# Substitutions in a minibinder against peptide methionine sulfoxide reductase

Our target was peptide methionine sulfoxide reductase from Actinomycetes.

Target sequence: MGGRQAQELDTLLSSIPEGWSRAEVDGQAWGVRRVTRAGGKVISLNAERLGDTEQLGANVWITSDGPVLRPCEVPADKVMRFLRAASRWYSA

Starting minibinder sequence: PREKVEELVDRYNVFTQEGRIDAFLEIEDYLRENEPGLSEDEVYVKAVAFLEDVMELAKARRAAAQ

Co-folded model of the target and the binder:
């Protein structure tokens, strides 16, 4: 959770629209849901690959030191790799 | 204390993103009531730590139930 990781997470999250959206990640269609909760203290993030059971989720806790990723029963590296890959779609 | 941790494990499914958020919100209210001198930043930091205790207990109970 260094400063560079928090900046990267903040940048990646800012590209994703609030609510549900469809994204193409590595040639696969995903449904991505971003919901701001707890008065802005938490961003709830879910992604599911359309047409199968692959999915991931995480809460992102907004702290004075920046966002902190808390995955929901998946490795943090998997969530970060997904977000980096999805950013190509959202930034295009 | 431990009794509140147990109450939250029973009340919310903290293995869901929504359950964790709901438990967190209740923890904040509990801290405001029981430690009224805390700033909002202190409540937030303490509530996150408290939620980790709730998660640890929930995981232990799930493992014991398998």
């Amino acid at each position: 959770m260094g400063g560079r990781q928090a900046q990267e997470l903040d940048t990646l999250l800012s590209s994703i629209p609030e609510g549900w959206s469809r994204a193409e990640v590595d040639g696969q269609a995903w449904g991505v849901r971003r919901v701001t909760r707890a008065g802005g203290k938490v961003i709830s993030l879910n992604a599911e690959r359309l047409g199968d059971t692959e999915q991931l989720g995480a809460n992102v806790w907004i702290t004075s030191d920046g966002p902190v990723l808390r995955p929901c029963e998946v490795p943090a590296d998997k969530v970060m790799r997904f977000l980096r890959a999805a950013s190509r779609w959202y930034s295009a | 204390p431990r009794e509140k941790v147990e109450e939250l494990v029973d009340r919310y499914n903290v293995f869901t993103q929504e359950g964790r958020i709901d438990a967190f919100l209740e923890i904040e209210d509990y801290l405001r009531e029981n430690e009224p001198g805390l700033s909002e930043d202190e409540v937030y930091v303490k509530a996150v730590a408290f939620l980790e205790d709730v998660m640890e207990l929930a995981k232990a109970r799930r493992a014991a139930a398998q």

Every structure and binding outcome I describe was estimated by computation, and none was measured.

## Step 1: E18Q

Let's begin on the binder's second helix, where E18Q replaced a glutamate with its neutral amide counterpart. The starting design could not be placed reliably on the target, so I can't tell you what E18 touched. The prediction was that the E18Q mutant should bind less avidly than the parent sequence, meaning the best design so far. Its placement was uncertain too, leaving no contacts to explain the loss.

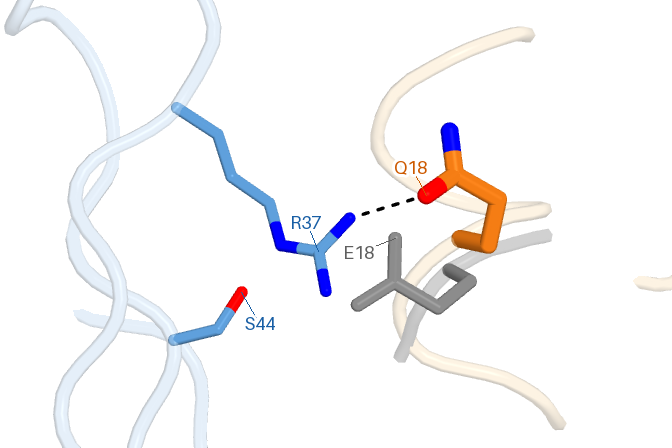
E18Q with target R37 and S44; the old side chain is gray, the new one orange and the target's residues blue. In every panel, a dashed line is a polar contact in that particular model; some don't hold up in repeat predictions, and the text doesn't count them.

## Step 2: I21Y

One turn along that helix, I21Y exchanged an isoleucine, whose partners were unknown, for a larger, aromatic tyrosine. The way I read the prediction, I21Y was a loss for binding. The added bulk may have mattered, but there was no dependable complex to check that against.

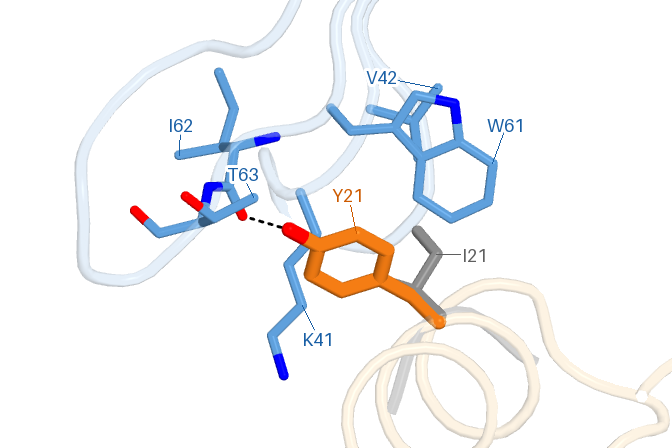
I21Y with target K41, V42, W61, I62 and T63, the old binder overlaid on the new pose.

## Step 3: R62A

Near the end of the binder's third helix, R62A cut a long, positive side chain, with no assignable contacts, back to a methyl group. Per the model, R62A probably lowered affinity for the target. The structure was too uncertain to say whether charge or reach was missed.

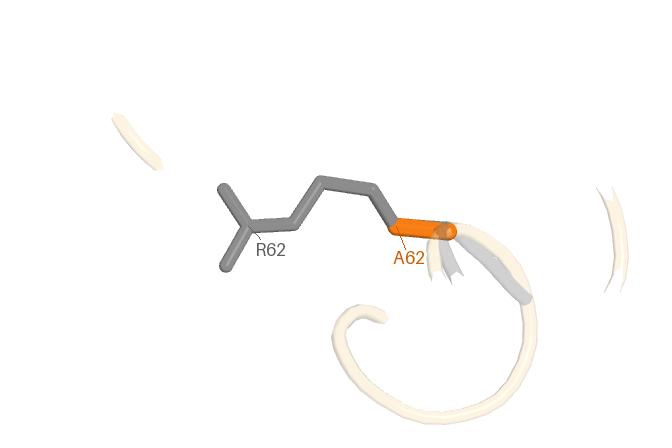
R62A, with the old binder overlaid on the new pose and no target residue close enough to draw.

## Step 4: I21L

Back at binder I21, its surroundings still unresolved, I21L kept the size and greasiness but moved the side chain's branch point. Probably, going by the computation, I21L left the binder holding the target less tightly. No trustworthy contacts emerged to tell us why.

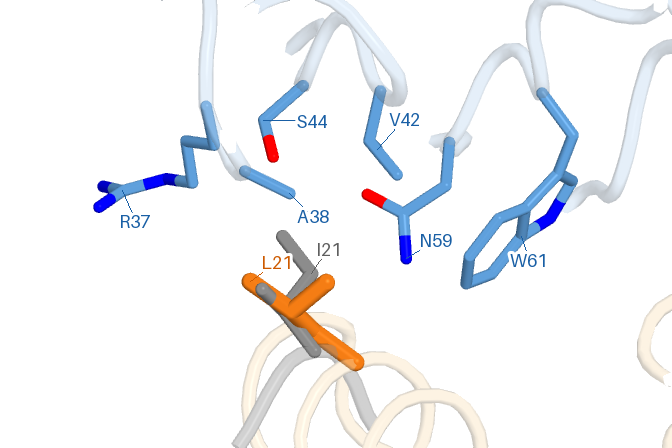
I21L with target R37, A38, V42, S44, N59 and W61.

## Step 5: I21V

What about keeping that isoleucine's branching and removing a carbon? The I21V form of the binder was predicted to grip the target less tightly. Valine may have filled less of some available space, though without a settled pose that is only a guess.

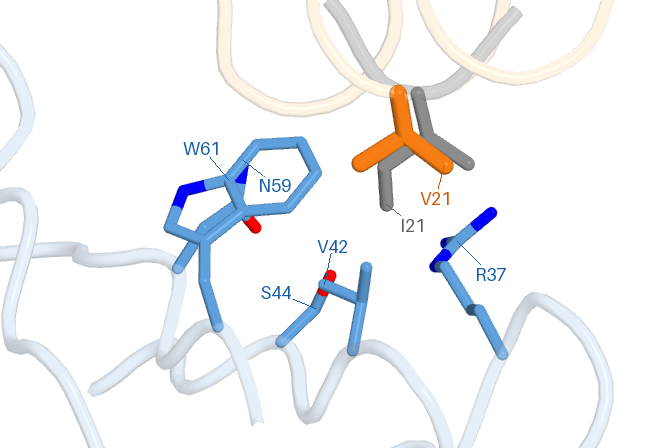
I21V with target R37, V42, S44, N59 and W61.

## Step 6: E18W

E18W put a broad tryptophan ring in place of the binder's glutamate, which still had no known partner. Checked in silico, E18W looked like a binder downgrade. Like E18Q it removed a negative charge, but the doubtful geometry offered no explanation.

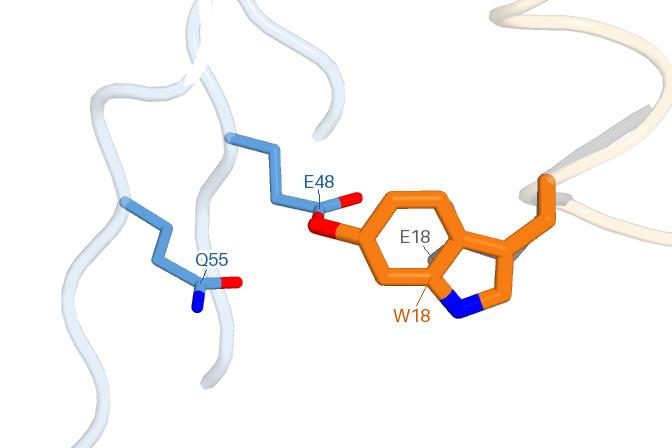
E18W with target E48 and Q55, the old binder overlaid on the new pose.

## Step 7: E40Q

Early in the binder's third helix, E40Q neutralized another glutamate whose contacts I couldn't assign. The E40Q mutant was expected to bind less avidly than the parent sequence. It had no reliable placement either. Acidic residues often stabilize the beginning of a helix, so the cost may have been within the binder itself.

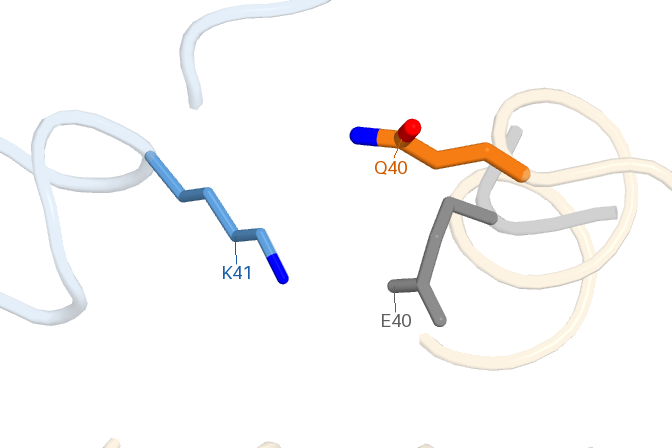
E40Q with target K41.

## Step 8: I21Q

I21Q made the binder's hydrophobic position 21 polar, again with no established contacts to go on. As I read the model, I21Q was a loss for binding, and the complex stayed ill defined. With tyrosine, leucine, valine and glutamine all falling short, I'd infer that isoleucine's particular shape mattered. The starting design remained the parent sequence.

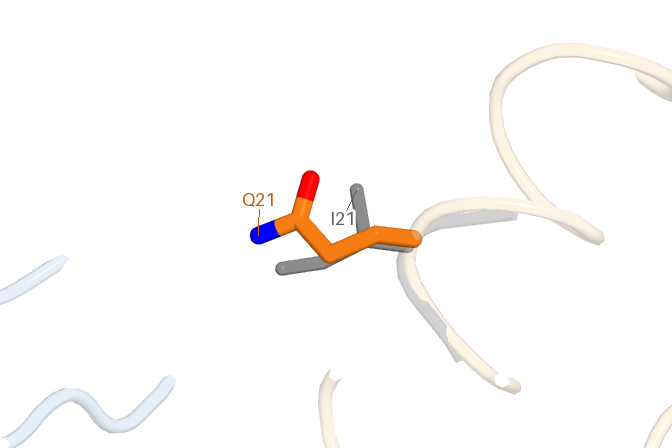
I21Q, with the old binder overlaid on the new pose and no target residue near enough to draw.

## Step 9: Y44L

On the binder's third helix, Y44L traded a tyrosine with undetermined contacts for a smaller, purely aliphatic leucine. Per the model, Y44L probably boosted affinity for the target, and it was carried into the parent sequence.

Now we had a pose we could interpret, with binder L44 resting against target T63. Threonine offers a methyl group for modest hydrophobic contact, and leucine plausibly fitted beside it where a long, rigid tyrosine would have kept the surfaces apart.

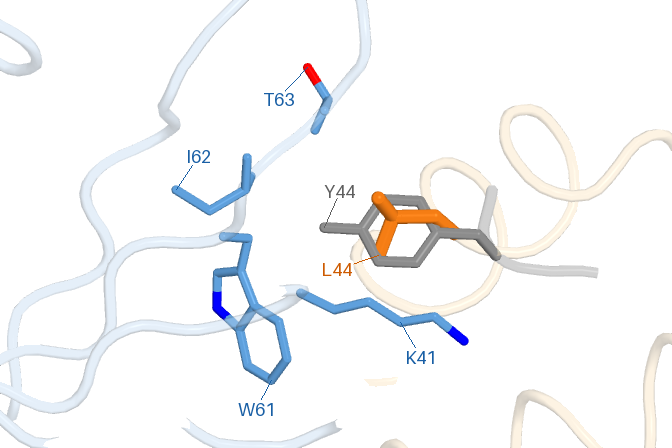
Y44L with target K41, W61, I62 and T63.

## Step 10: R20Q

On the second helix, binder R20 lay against target C72, in a loop. R20Q shortened that side chain and removed its charge. By the computation, R20Q probably left the binder holding the target far more tightly, and it joined Y44L in the parent sequence.

Binder Q20 hydrogen-bonded to target N59 and to the backbone of target P71. Its neighbors engaged too: binder F15 settled against target E73, while binder Q17 touched target A58 and used its backbone to hydrogen-bond with target N59. Why might glutamine suit this spot? Its amide both donates and accepts hydrogen bonds, whereas arginine's side chain only donates, and its smaller size may have let the helix sit closer.

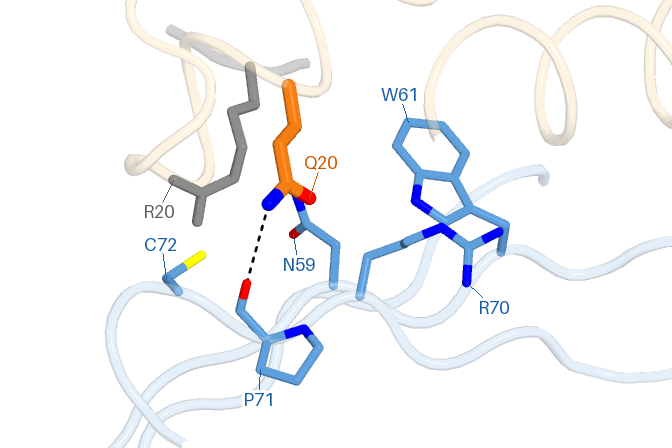
R20Q with target N59, W61, R70, P71 and C72.

## Step 11: E52G

Binder E52, on the third helix, leaned on target R70 and formed a salt bridge with it. E52G removed the side chain altogether. The E52G form of the binder was predicted to grip the target more tightly, and it became the parent sequence.

G52 itself hardly grazed target R70. However, binder Q20 gained a hydrogen bond to that arginine's backbone, and the backbone of binder V48 also hydrogen-bonded to the arginine, while V48 met target T63. Packing was lost between binder Q17 and target A58, and between binder E28 and target K41. Glycine usually costs helix stability, so my inference is that the room it made for target R70 outweighed both that cost and the salt bridge.

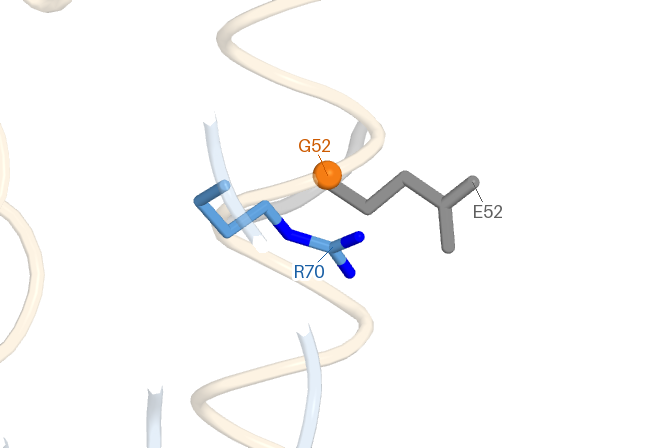
E52G with target R70.

## Step 12: E18Q

In this parent sequence, binder E18 formed a salt bridge with target R37, on a strand, and E18Q again removed the charge. Checked in silico, it looked like a wash and was not kept.

Binder Q18 hydrogen-bonded to target R37, and binder Q17 regained its contact with target A58, which perhaps made up for the bridge. Remember that this same substitution lost in step 1: an outcome can depend on the surrounding sequence.

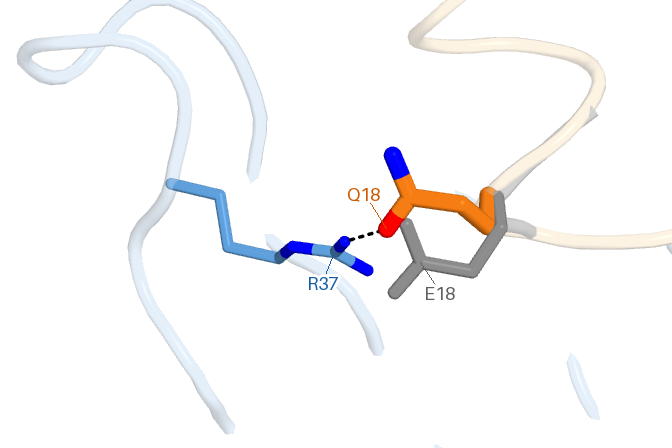
E18Q with target R37.

## Step 13: E28Y

Further along the second helix, binder E28 made a salt bridge with target K41, and E28Y replaced the acid with an aromatic ring. According to the prediction, the E28Y mutant should bind less avidly than the parent sequence, so E28 stayed.

Binder Y28 lay against the lysine but could not balance its charge, which is the likely cost. Binder D41 also went from hydrogen-bonding with target S64 to simply touching it. Binder R32 no longer sat near the like charge of target K41, but any relief was apparently too small.

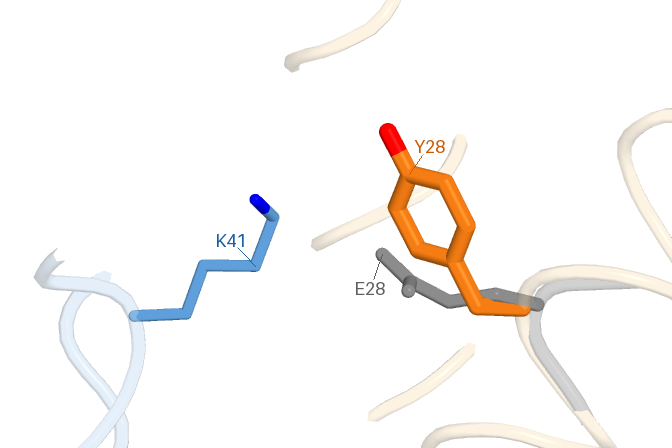
E28Y with target K41.

## Step 14: E18F

E18F put phenylalanine in place of the binder glutamate that paired with target R37. The way I see the computed result, E18F was a non-event for binding, and the parent sequence stood.

Binder F18 rested against target R37. An aromatic ring can associate favorably with arginine, so one kind of contact may have stood in for another.

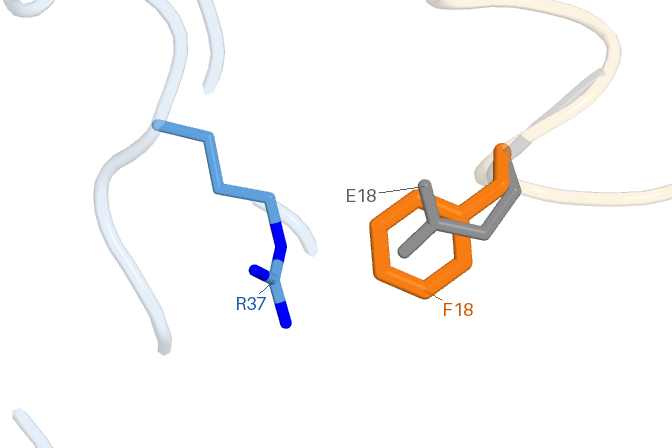
E18F with target R37.

## Step 15: Q20W

Binder Q20 nestled against target N59, hydrogen-bonding to it and to the backbone of target R70 and P71. Q20W swapped its amide for an indole ring. Per the model, Q20W probably lowered affinity by a large margin, and it was dropped.

Binder W20 spread across target V42, N59, W61 and R70, but made none of those hydrogen bonds. Binder I21 shifted from target W61 to N59, binder L44 lost target K41, and binder D41 lost its bond to target S64. Binder Q17 did gain a hydrogen bond to target S44 and contact with target G57. I suspect the ring both stripped away a polar anchor and disturbed the surrounding fit.

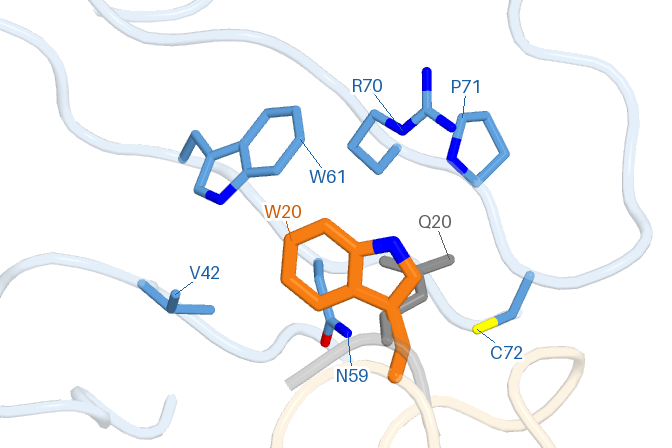
Q20W with target V42, N59, W61, R70, P71 and C72.

## Step 16: F24Y

Binder F24, on the second helix, sat against target K41 and W61, and F24Y added a hydroxyl to its ring. Probably, as modelled, F24Y left the binder holding the target just as tightly, so F24 was retained.

Y24 kept the same partners, suggesting that the ring did the work. Binder D41 traded its hydrogen bond with target S64 for simple contact, at no evident cost.

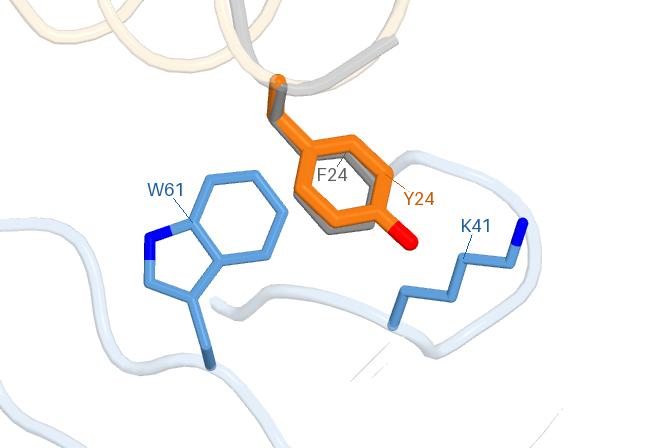
F24Y with target K41 and W61.

## Step 17: R32G

Binder R32, late in the second helix, held its positive charge near that of target K41, and R32G deleted the side chain. The R32G form was predicted to grip the target about as tightly as the parent sequence, and was not adopted.

G32 had no lasting contact with the target, and binder D41 lost its hydrogen bond to target S64. Perhaps the repulsion was weak, or perhaps glycine's flexibility offset the relief.

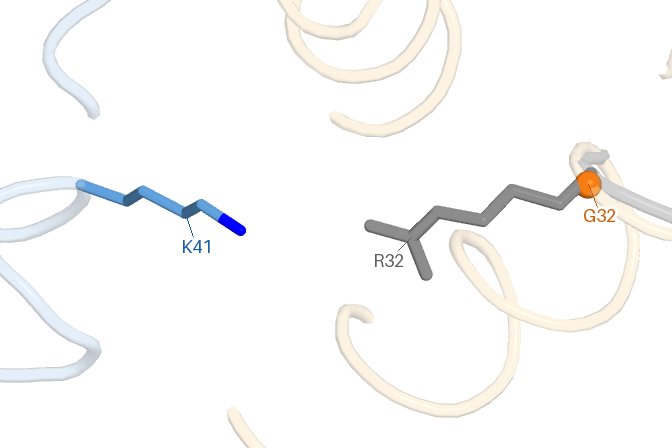
R32G with target K41.

## What this target wants from a binder

The best design overall carried Y44L, R20Q and E52G. It was predicted to bind far better than the start, with a confidently modelled interface.

Final sequence: PREKVEELVDRYNVFTQEGQIDAFLEIEDYLRENEPGLSEDEVLVKAVAFLGDVMELAKARRAAAQ

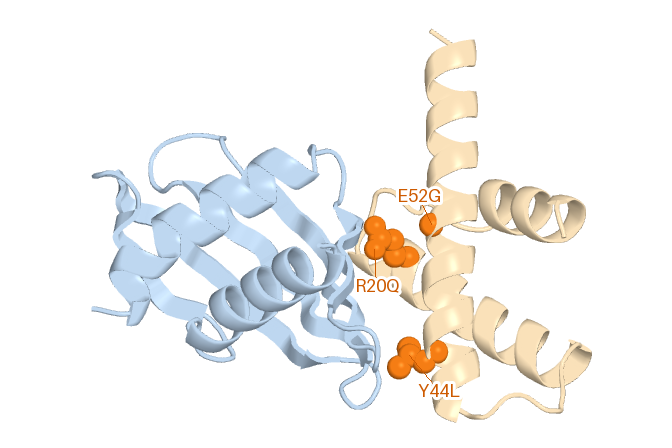
The whole final complex, with the target pale blue, the binder pale orange and the side chains that differ from the start as orange spheres.

So what should you take away? The predictions favor a polar anchor on the binder's second helix. Glutamine at position 20 bonded to target N59 and the backbone of target R70 and P71. Beside it, binder Q17, which was never varied, bonded to target N46 and N59 and the backbone of target L45 and A58.

Next to that anchor, they favor hydrophobic cover for target W61, supplied by binder I21, F24, V48 and L51. Isoleucine beat every alternative tried at 21, though only in the starting background, and either phenylalanine or tyrosine served at 24. On the third helix, they favor leucine over tyrosine at 44, against target K41 and T63, and glycine over glutamate at 52, beside target R70.

Around the edges, they favor an acid at binder 28 facing target K41, while binder 18 accepted glutamine or phenylalanine once the interface was established. I'd also keep binder E40 and R62, since changing either hurt the starting design and R62 ultimately paired with target E73. Above all, the predictions argue against bulk at binder position 20, where neither arginine nor tryptophan came close to a well-placed amide.